# Designing a minibinder against a MANF-like protein

The target is mesencephalic astrocyte-derived neurotrophic factor-like from Synchiropus splendidus.

Target sequence: MWRVSFFSMALALSLVPGTAAALKEGECEVCVTFLGKFYESLKEDGVKFSSDDIEKALVKSCRDATGKDYRFCEHIGATTQPPSRMIEMVTVRLTYHTPVKSICARLKDIYVGICNLKYTTTSSSSL

Starting binder: NMSYQELVQRLKQLMRELKRYVKEGNSKEAQRTAKQILETVKQLAKKAKSPKLREDLEKIAKDMKKYIKEGKPYLVNVLAEHVLVILEEQ

The two are predicted to dock like this:
Amino acid sequence: MWRVSFFSMALALSLVPGTAAALKEGECEVCVTFLGKFYESLKEDGVKFSSDDIEKALVKSCRDATGKDYRFCEHIGATTQPPSRMIEMVTVRLTYHTPVKSICARLKDIYVGICNLKYTTTSSSSL
Amino acid sequence: NMSYQELVQRLKQLMRELKRYVKEGNSKEAQRTAKQILETVKQLAKKAKSPKLREDLEKIAKDMKKYIKEGKPYLVNVLAEHVLVILEEQ
């Protein structure tokens, strides 16, 4: 997994990290939808908002994920044993109740492929 | 002696440096820079206009200190992002 390269994927972008561009409507569909549902489940289940407890819950949710949700889980490093350090980039932000769209905007800046996931795939060519 | 705005600009500069040192794998400089971020946030907390803002910044500083002790300076940048969000909400 890309422990060090994870910041390299920023593609030499300007390093003014506090002002990431807001996501457009519908952008990063899988990230926003999955983390949104996950965050609501944390509140519903009364999970303690510590990074460790959120990580355990996220790994469990990702274990049950399928399709594009599973692909998203792979991108954030939630499917390996042990989980990738990249998972902390999500779980630490959740401990501060960072809005899911803001989390996904940060992940877009760090790892471009995360926001390319969509639940409906438009074929670029027929086979 | 730094003004509030000078501290905010220093925080942004340090966050850029930390990201670079992490990318380069320069653990020693990444840790040093993360400690400078912590000190900058403590100074911002001292200049906070409200008790709520000060309390929020001091809690973040505690978590920064924890991640520095754990050798995780890259998470200090995640916390610094949250500081900037809080400051923009003022």

All structures and binding outcomes here are computed predictions, and none comes from an assay.

## K19A and L75Y

Problem: How does the binder fare with K19A in helix 1 and L75Y in helix 4?

Solution: It is predicted to bind far more weakly, with no reliable pose. In the starting design, which remains the incumbent, Lys19 only grazes target Leu15, while Leu75 packs against target Glu88 and Val92. Tyrosine may be too bulky there, though neither substitution is isolated.

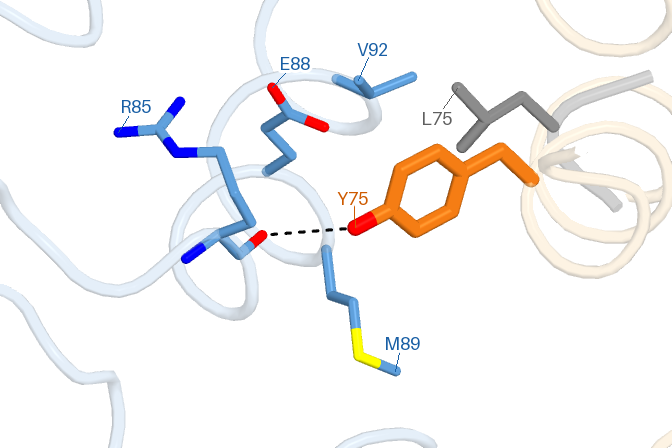
L75Y near target Glu88 and Val92, with the old side chain gray, the new one orange and target residues blue. These views use one predicted model apiece and draw its polar contacts as dashes; the discussion ignores those that don't recur across predictions.

## E81Y

Problem: What does E81Y, in helix 4, do alone?

Solution: Predicted binding is much weaker, so the incumbent stays. Glu81 forms salt bridges with target Arg93 and Arg106. Neutral tyrosine cannot supply that charge, which may explain why no dependable pose emerges.

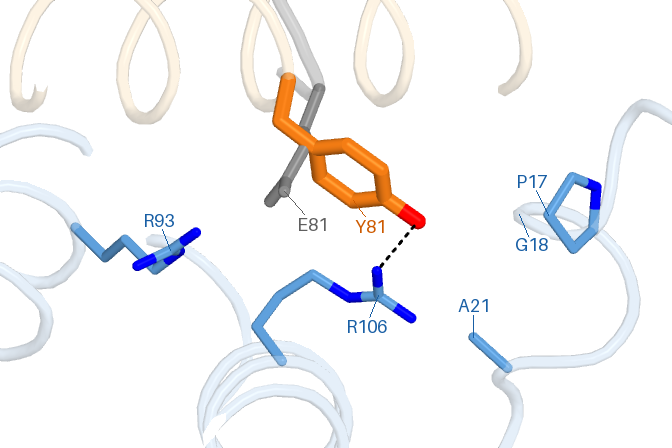
E81Y near target Arg93 and Arg106.

## L75K and E88W

Problem: What follows from L75K and E88W, both in the binder's helix 4?

Solution: The design is predicted to bind far more weakly and is dropped; its placement is uncertain. The binder's Glu88 has no stable target contact to lose, so suspicion falls on putting charged lysine where Leu75 meets target Val92.

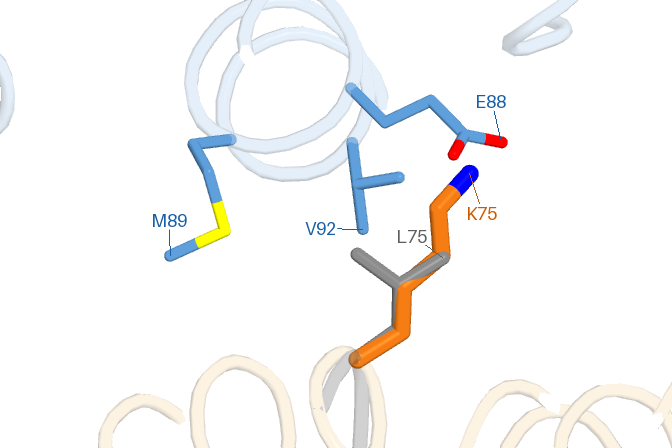
L75K overlaid on the earlier pose, near target Glu88 and Val92.

## D63K

Problem: What happens when D63K reverses a charge in helix 3?

Solution: This design is predicted to bind more tightly and becomes the incumbent. Asp63 hardly reaches target Tyr96, whereas Lys63 hydrogen-bonds to it. The longer side chain probably helps span the gap.

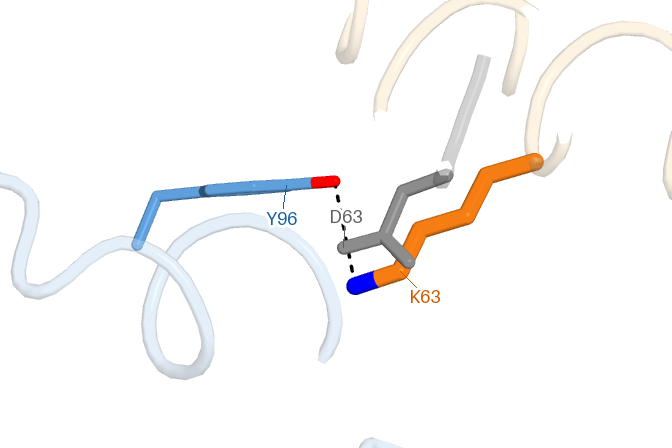
D63K beside target Tyr96.

## K72R and N77E

Problem: How do K72R, in the loop before helix 4, and N77E, within that helix, compare with the incumbent?

Solution: Tighter binding is predicted, and both are carried forward. Asn77 has no steady partner, but Glu77 forms salt bridges with target Arg93 and Arg106, the likelier source of the gain. Arg72 keeps Lys72's salt bridge to target Glu88 but sits near the like charge of target Arg85.

The pose shifts: binder Lys19 gains packing against target Gly18 and Arg106, plus a backbone hydrogen bond with the latter. Binder Glu81 loses target Arg106, and binder Val78 leaves target Met89.

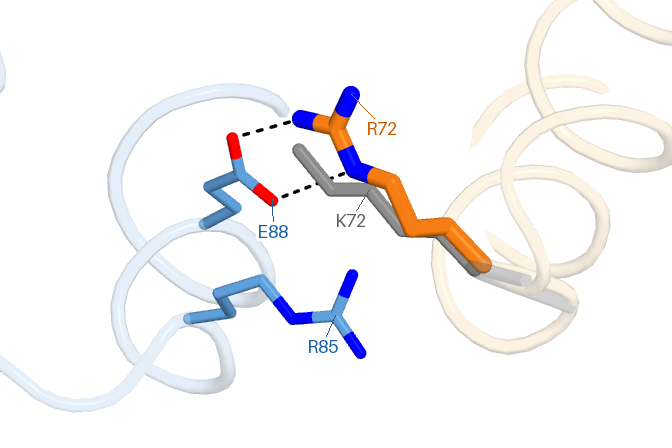
K72R near target Arg85 and Glu88, with the old binder overlaid on the new pose.

## R72I and E77Q

Problem: What if R72I and E77Q make those same positions neutral?

Solution: The binder is predicted to bind far more weakly, and the incumbent stands. Ile72 gives up the salt bridge to target Glu88, and Gln77 holds neither target Arg93 nor Arg106. The pose moves, and new salt bridges from binder Lys19 to target Asp109 and binder Glu70 to target Arg85 apparently cannot compensate.

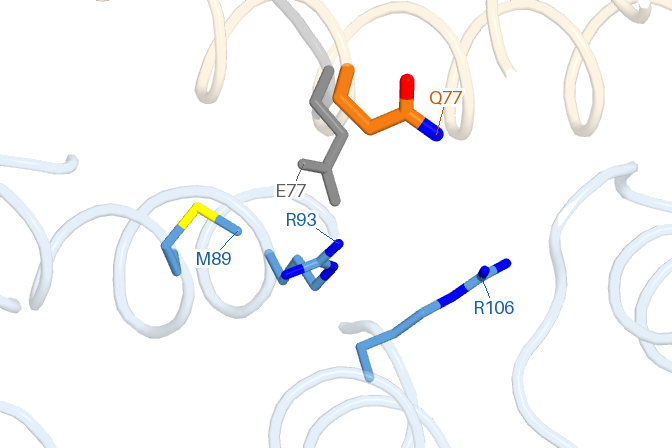
E77Q near target Arg93 and Arg106.

## E81V and E88D

Problem: How does the binder's helix 4 respond to E81V and E88D?

Solution: Much weaker binding is predicted, without a trustworthy pose, so neither is kept. Valine cannot reproduce Glu81's salt bridge to target Arg93. That seems more important than shortening binder Glu88, which merely brushes target Leu15.

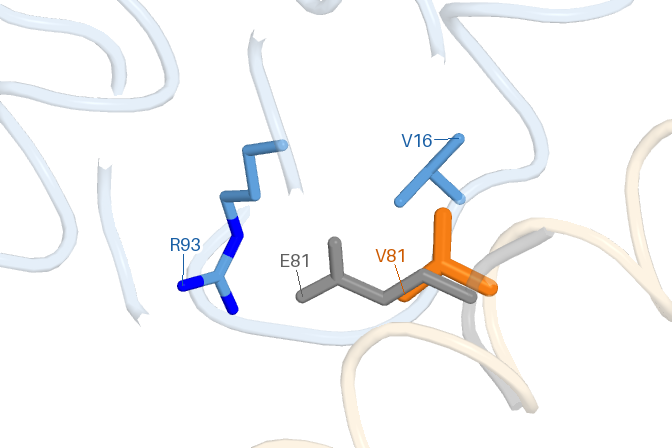
E81V overlaid on the earlier pose, near target Val16 and Arg93.

## E77R and V78W

Problem: What comes of the adjacent substitutions E77R and V78W?

Solution: The design is set aside, predicted to bind far more weakly with no clear pose. Arginine brings positive charge where Glu77 pairs with target Arg93 and Arg106. Tryptophan may overfill Val78's seat against target Val92, Arg93 and Tyr96. Either could be responsible.

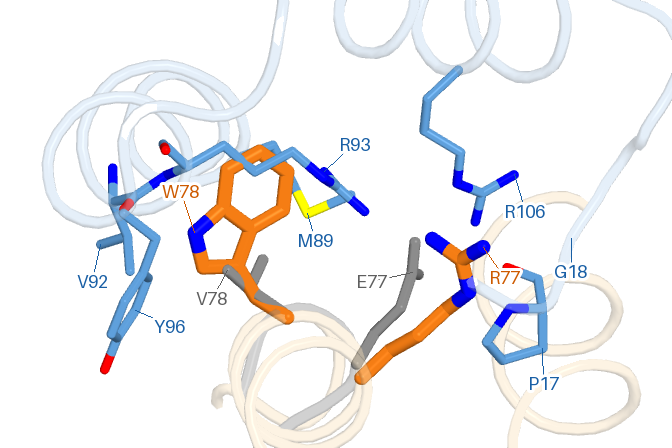
V78W and E77R overlaid on the earlier pose, near target Val92, Arg93, Tyr96 and Arg106.

## E81Q

Problem: What is the effect of E81Q, which swaps an acid for its amide?

Solution: It is predicted to bind far more weakly and is discarded. The salt bridge to target Arg93 becomes a hydrogen bond, the pose shifts, and binder Lys19 leaves target Gly18. Since glutamine nearly matches glutamate in shape, the charge itself appears to matter.

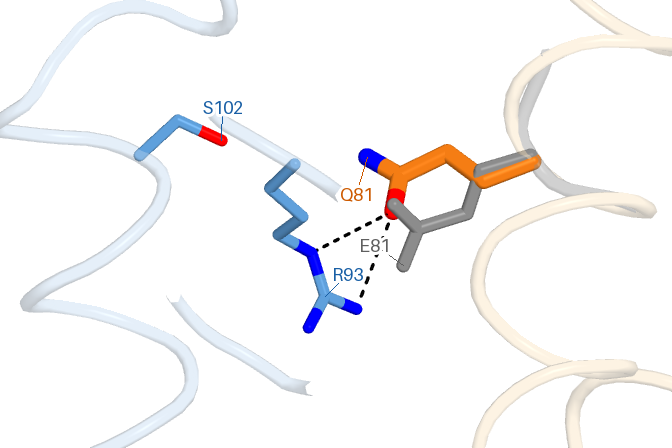
E81Q near target Arg93, with the old binder overlaid on the new pose.

## E77Q and V78T

Problem: How does E77Q fare together with V78T?

Solution: Predicted binding is far weaker, no pose is well supported, and the incumbent remains. Glutamine removes the charge facing target Arg93 and Arg106. Threonine resembles valine in shape but brings a hydroxyl to a site that packs against target Val92. Their effects cannot be separated.

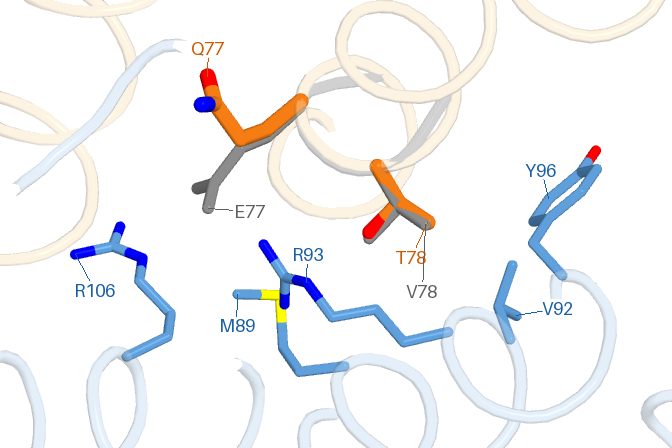
V78T and E77Q overlaid on the earlier pose, near target Val92, Arg93 and Arg106.

## K63A and Y74K

Problem: What do K63A in helix 3 and Y74K in helix 4 do?

Solution: Together they are predicted to bind much more weakly and are dropped. Lys63 only grazes target Tyr96 in the incumbent, so alanine sacrifices little visible contact. Tyr74, however, packs against target Arg85, Met86 and Met89 and hydrogen-bonds to target Glu88; Lys74 retains only Met89. Binder Lys19 and Lys23 also lose packing against target Arg106 and Asp109, respectively. Reduced surface coverage is a plausible cause.

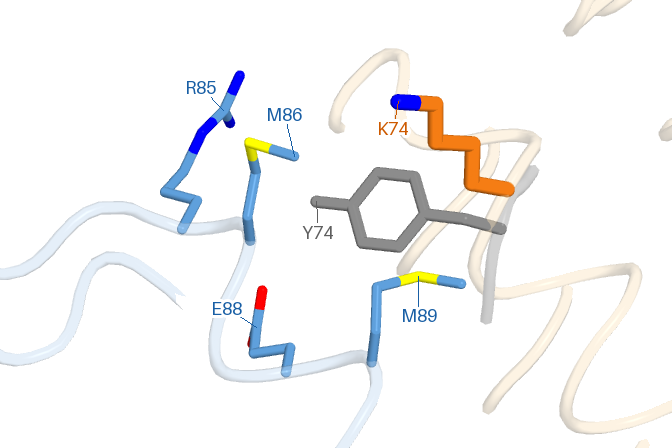
Y74K near target Arg85, Met86, Glu88 and Met89.

## V22I and R72K

Problem: What results from V22I in helix 1 and R72K in the loop?

Solution: The design is predicted to bind more tightly and takes over as incumbent. Lys72 preserves the salt bridge to target Glu88 without Arg72's close approach to target Arg85, perhaps easing repulsion. Ile22 adds a faint touch on target Ile110 to valine's light contacts with Met86 and Arg106. Either may contribute, and the gain comes despite binder Tyr74 losing its hydrogen bond to target Glu88.

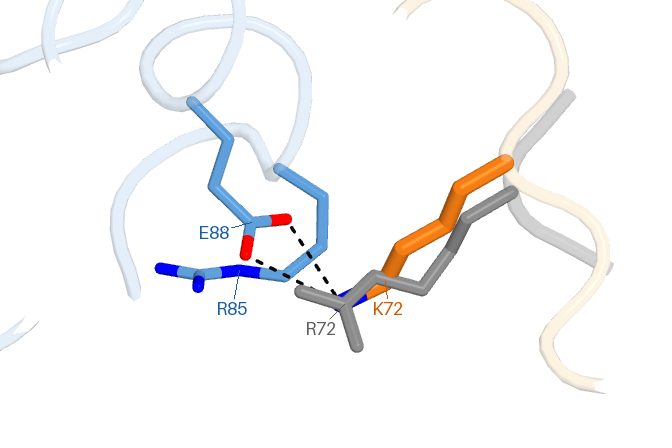
R72K near target Arg85 and Glu88.

## K23Y and V78S

Problem: How do K23Y in helix 1 and V78S in helix 4 affect binding?

Solution: Far weaker binding is predicted, leaving the incumbent in place. Tyr23 trades lysine's salt bridge with target Asp109 for packing on target Val4. Ser78 hydrogen-bonds to target Arg93 but loses valine's packing against target Tyr96. The pose shifts, and either loss could underlie the decline.

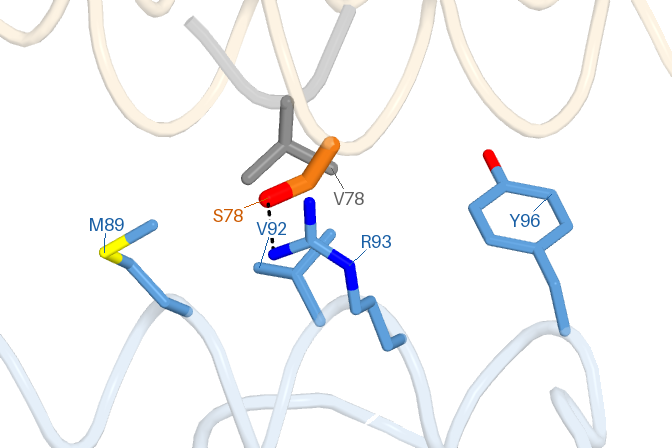
V78S near target Val92, Arg93 and Tyr96.

## R16T and Y74F

Problem: What about R16T in helix 1 with Y74F?

Solution: The design is predicted to bind about as tightly, and the incumbent is retained. Phe74 packs against target Arg85 and Met86 as tyrosine does, suggesting the hydroxyl is dispensable. Thr16 loosens arginine's contact with target Gly18 at little apparent cost.

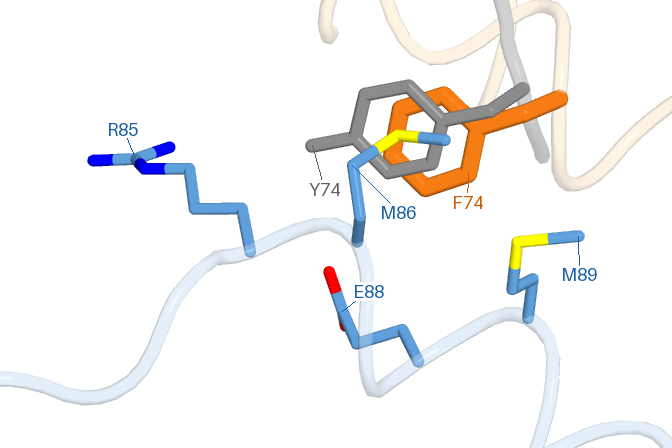
Y74F near target Arg85 and Met86.

## L75W

Problem: What does L75W do on its own?

Solution: The binder is predicted to bind far more weakly, with no credible pose, so leucine stays. Tryptophan probably cannot fit where Leu75 meets target Glu88 and Val92. Together with the tyrosine and lysine designs, this suggests a site for a medium-sized aliphatic residue.

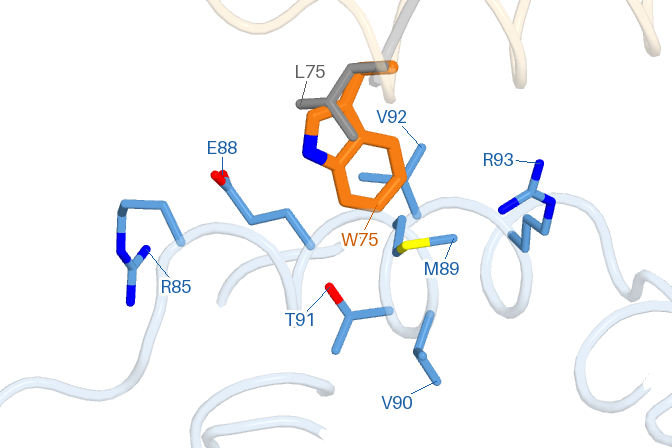
L75W overlaid on the earlier pose, near target Glu88 and Val92.

## L18F and V78N

Problem: How does L18F in helix 1 combine with V78N?

Solution: Much weaker binding is predicted, the pose is unresolved, and neither is adopted. Polar asparagine may suit Val78's site against target Val92, Arg93 and Tyr96 poorly. Leu18 has no lasting target contact, though phenylalanine could disturb the binder's own packing.

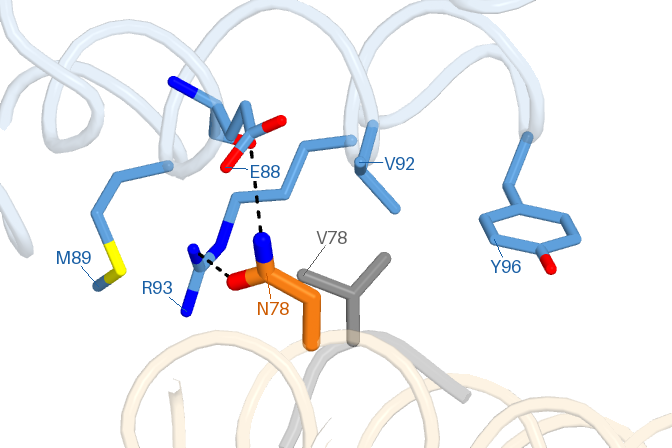
V78N near target Val92, Arg93 and Tyr96.

## Y74M

Problem: What happens when Y74M replaces a ring with a flexible chain?

Solution: Predicted binding is essentially unchanged, so the incumbent keeps Tyr74. Met74 maintains packing against target Arg85 and Met86 and adds Met89. Nonpolar surface seems to be enough here, aromatic or not.

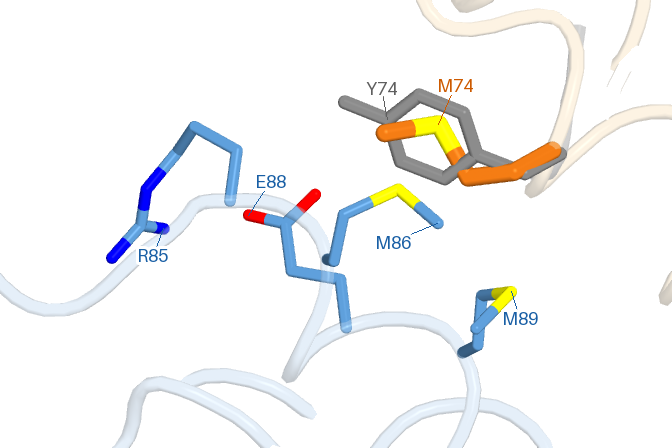
Y74M near target Arg85, Met86 and Met89.

## What the target wants

The best design carries V22I, D63K and N77E, with position 72 back at lysine. It is predicted to bind far more tightly than the start, with a confidently modelled interface.

Final binder: NMSYQELVQRLKQLMRELKRYIKEGNSKEAQRTAKQILETVKQLAKKAKSPKLREDLEKIAKKMKKYIKEGKPYLVEVLAEHVLVILEEQ

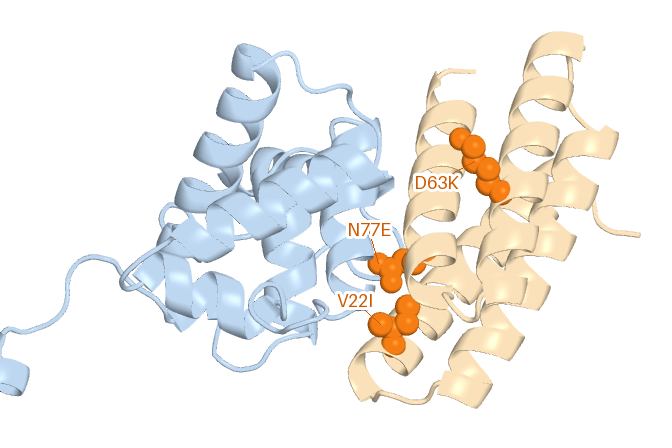
The final complex, with the target pale blue, the binder pale orange and side chains that differ from the start as orange spheres.

The predictions favor an interface carried by binder helix 4. Leu75 and Val78 supply compact nonpolar packing around target Val92, while Leu79 and His82, never varied, rest against target Tyr96. Binder position 74 accepts tyrosine, phenylalanine or methionine against target Arg85 and Met86.

Around this packing, they favor complementary charges: binder Glu77 and Glu81 at the target's Arg93 and Arg106 patch, binder Lys72 opposite target Glu88, and binder Lys23 opposite target Asp109. Binder Lys63 is also favored over aspartate, though its contact with target Tyr96 fades.

They argue most clearly against neutralizing binder position 81 or placing tryptophan at 75. Evidence from paired substitutions also counts against removing the acid at 77, lysine at 74, tyrosine or lysine at 75, and bulky or polar residues at 78.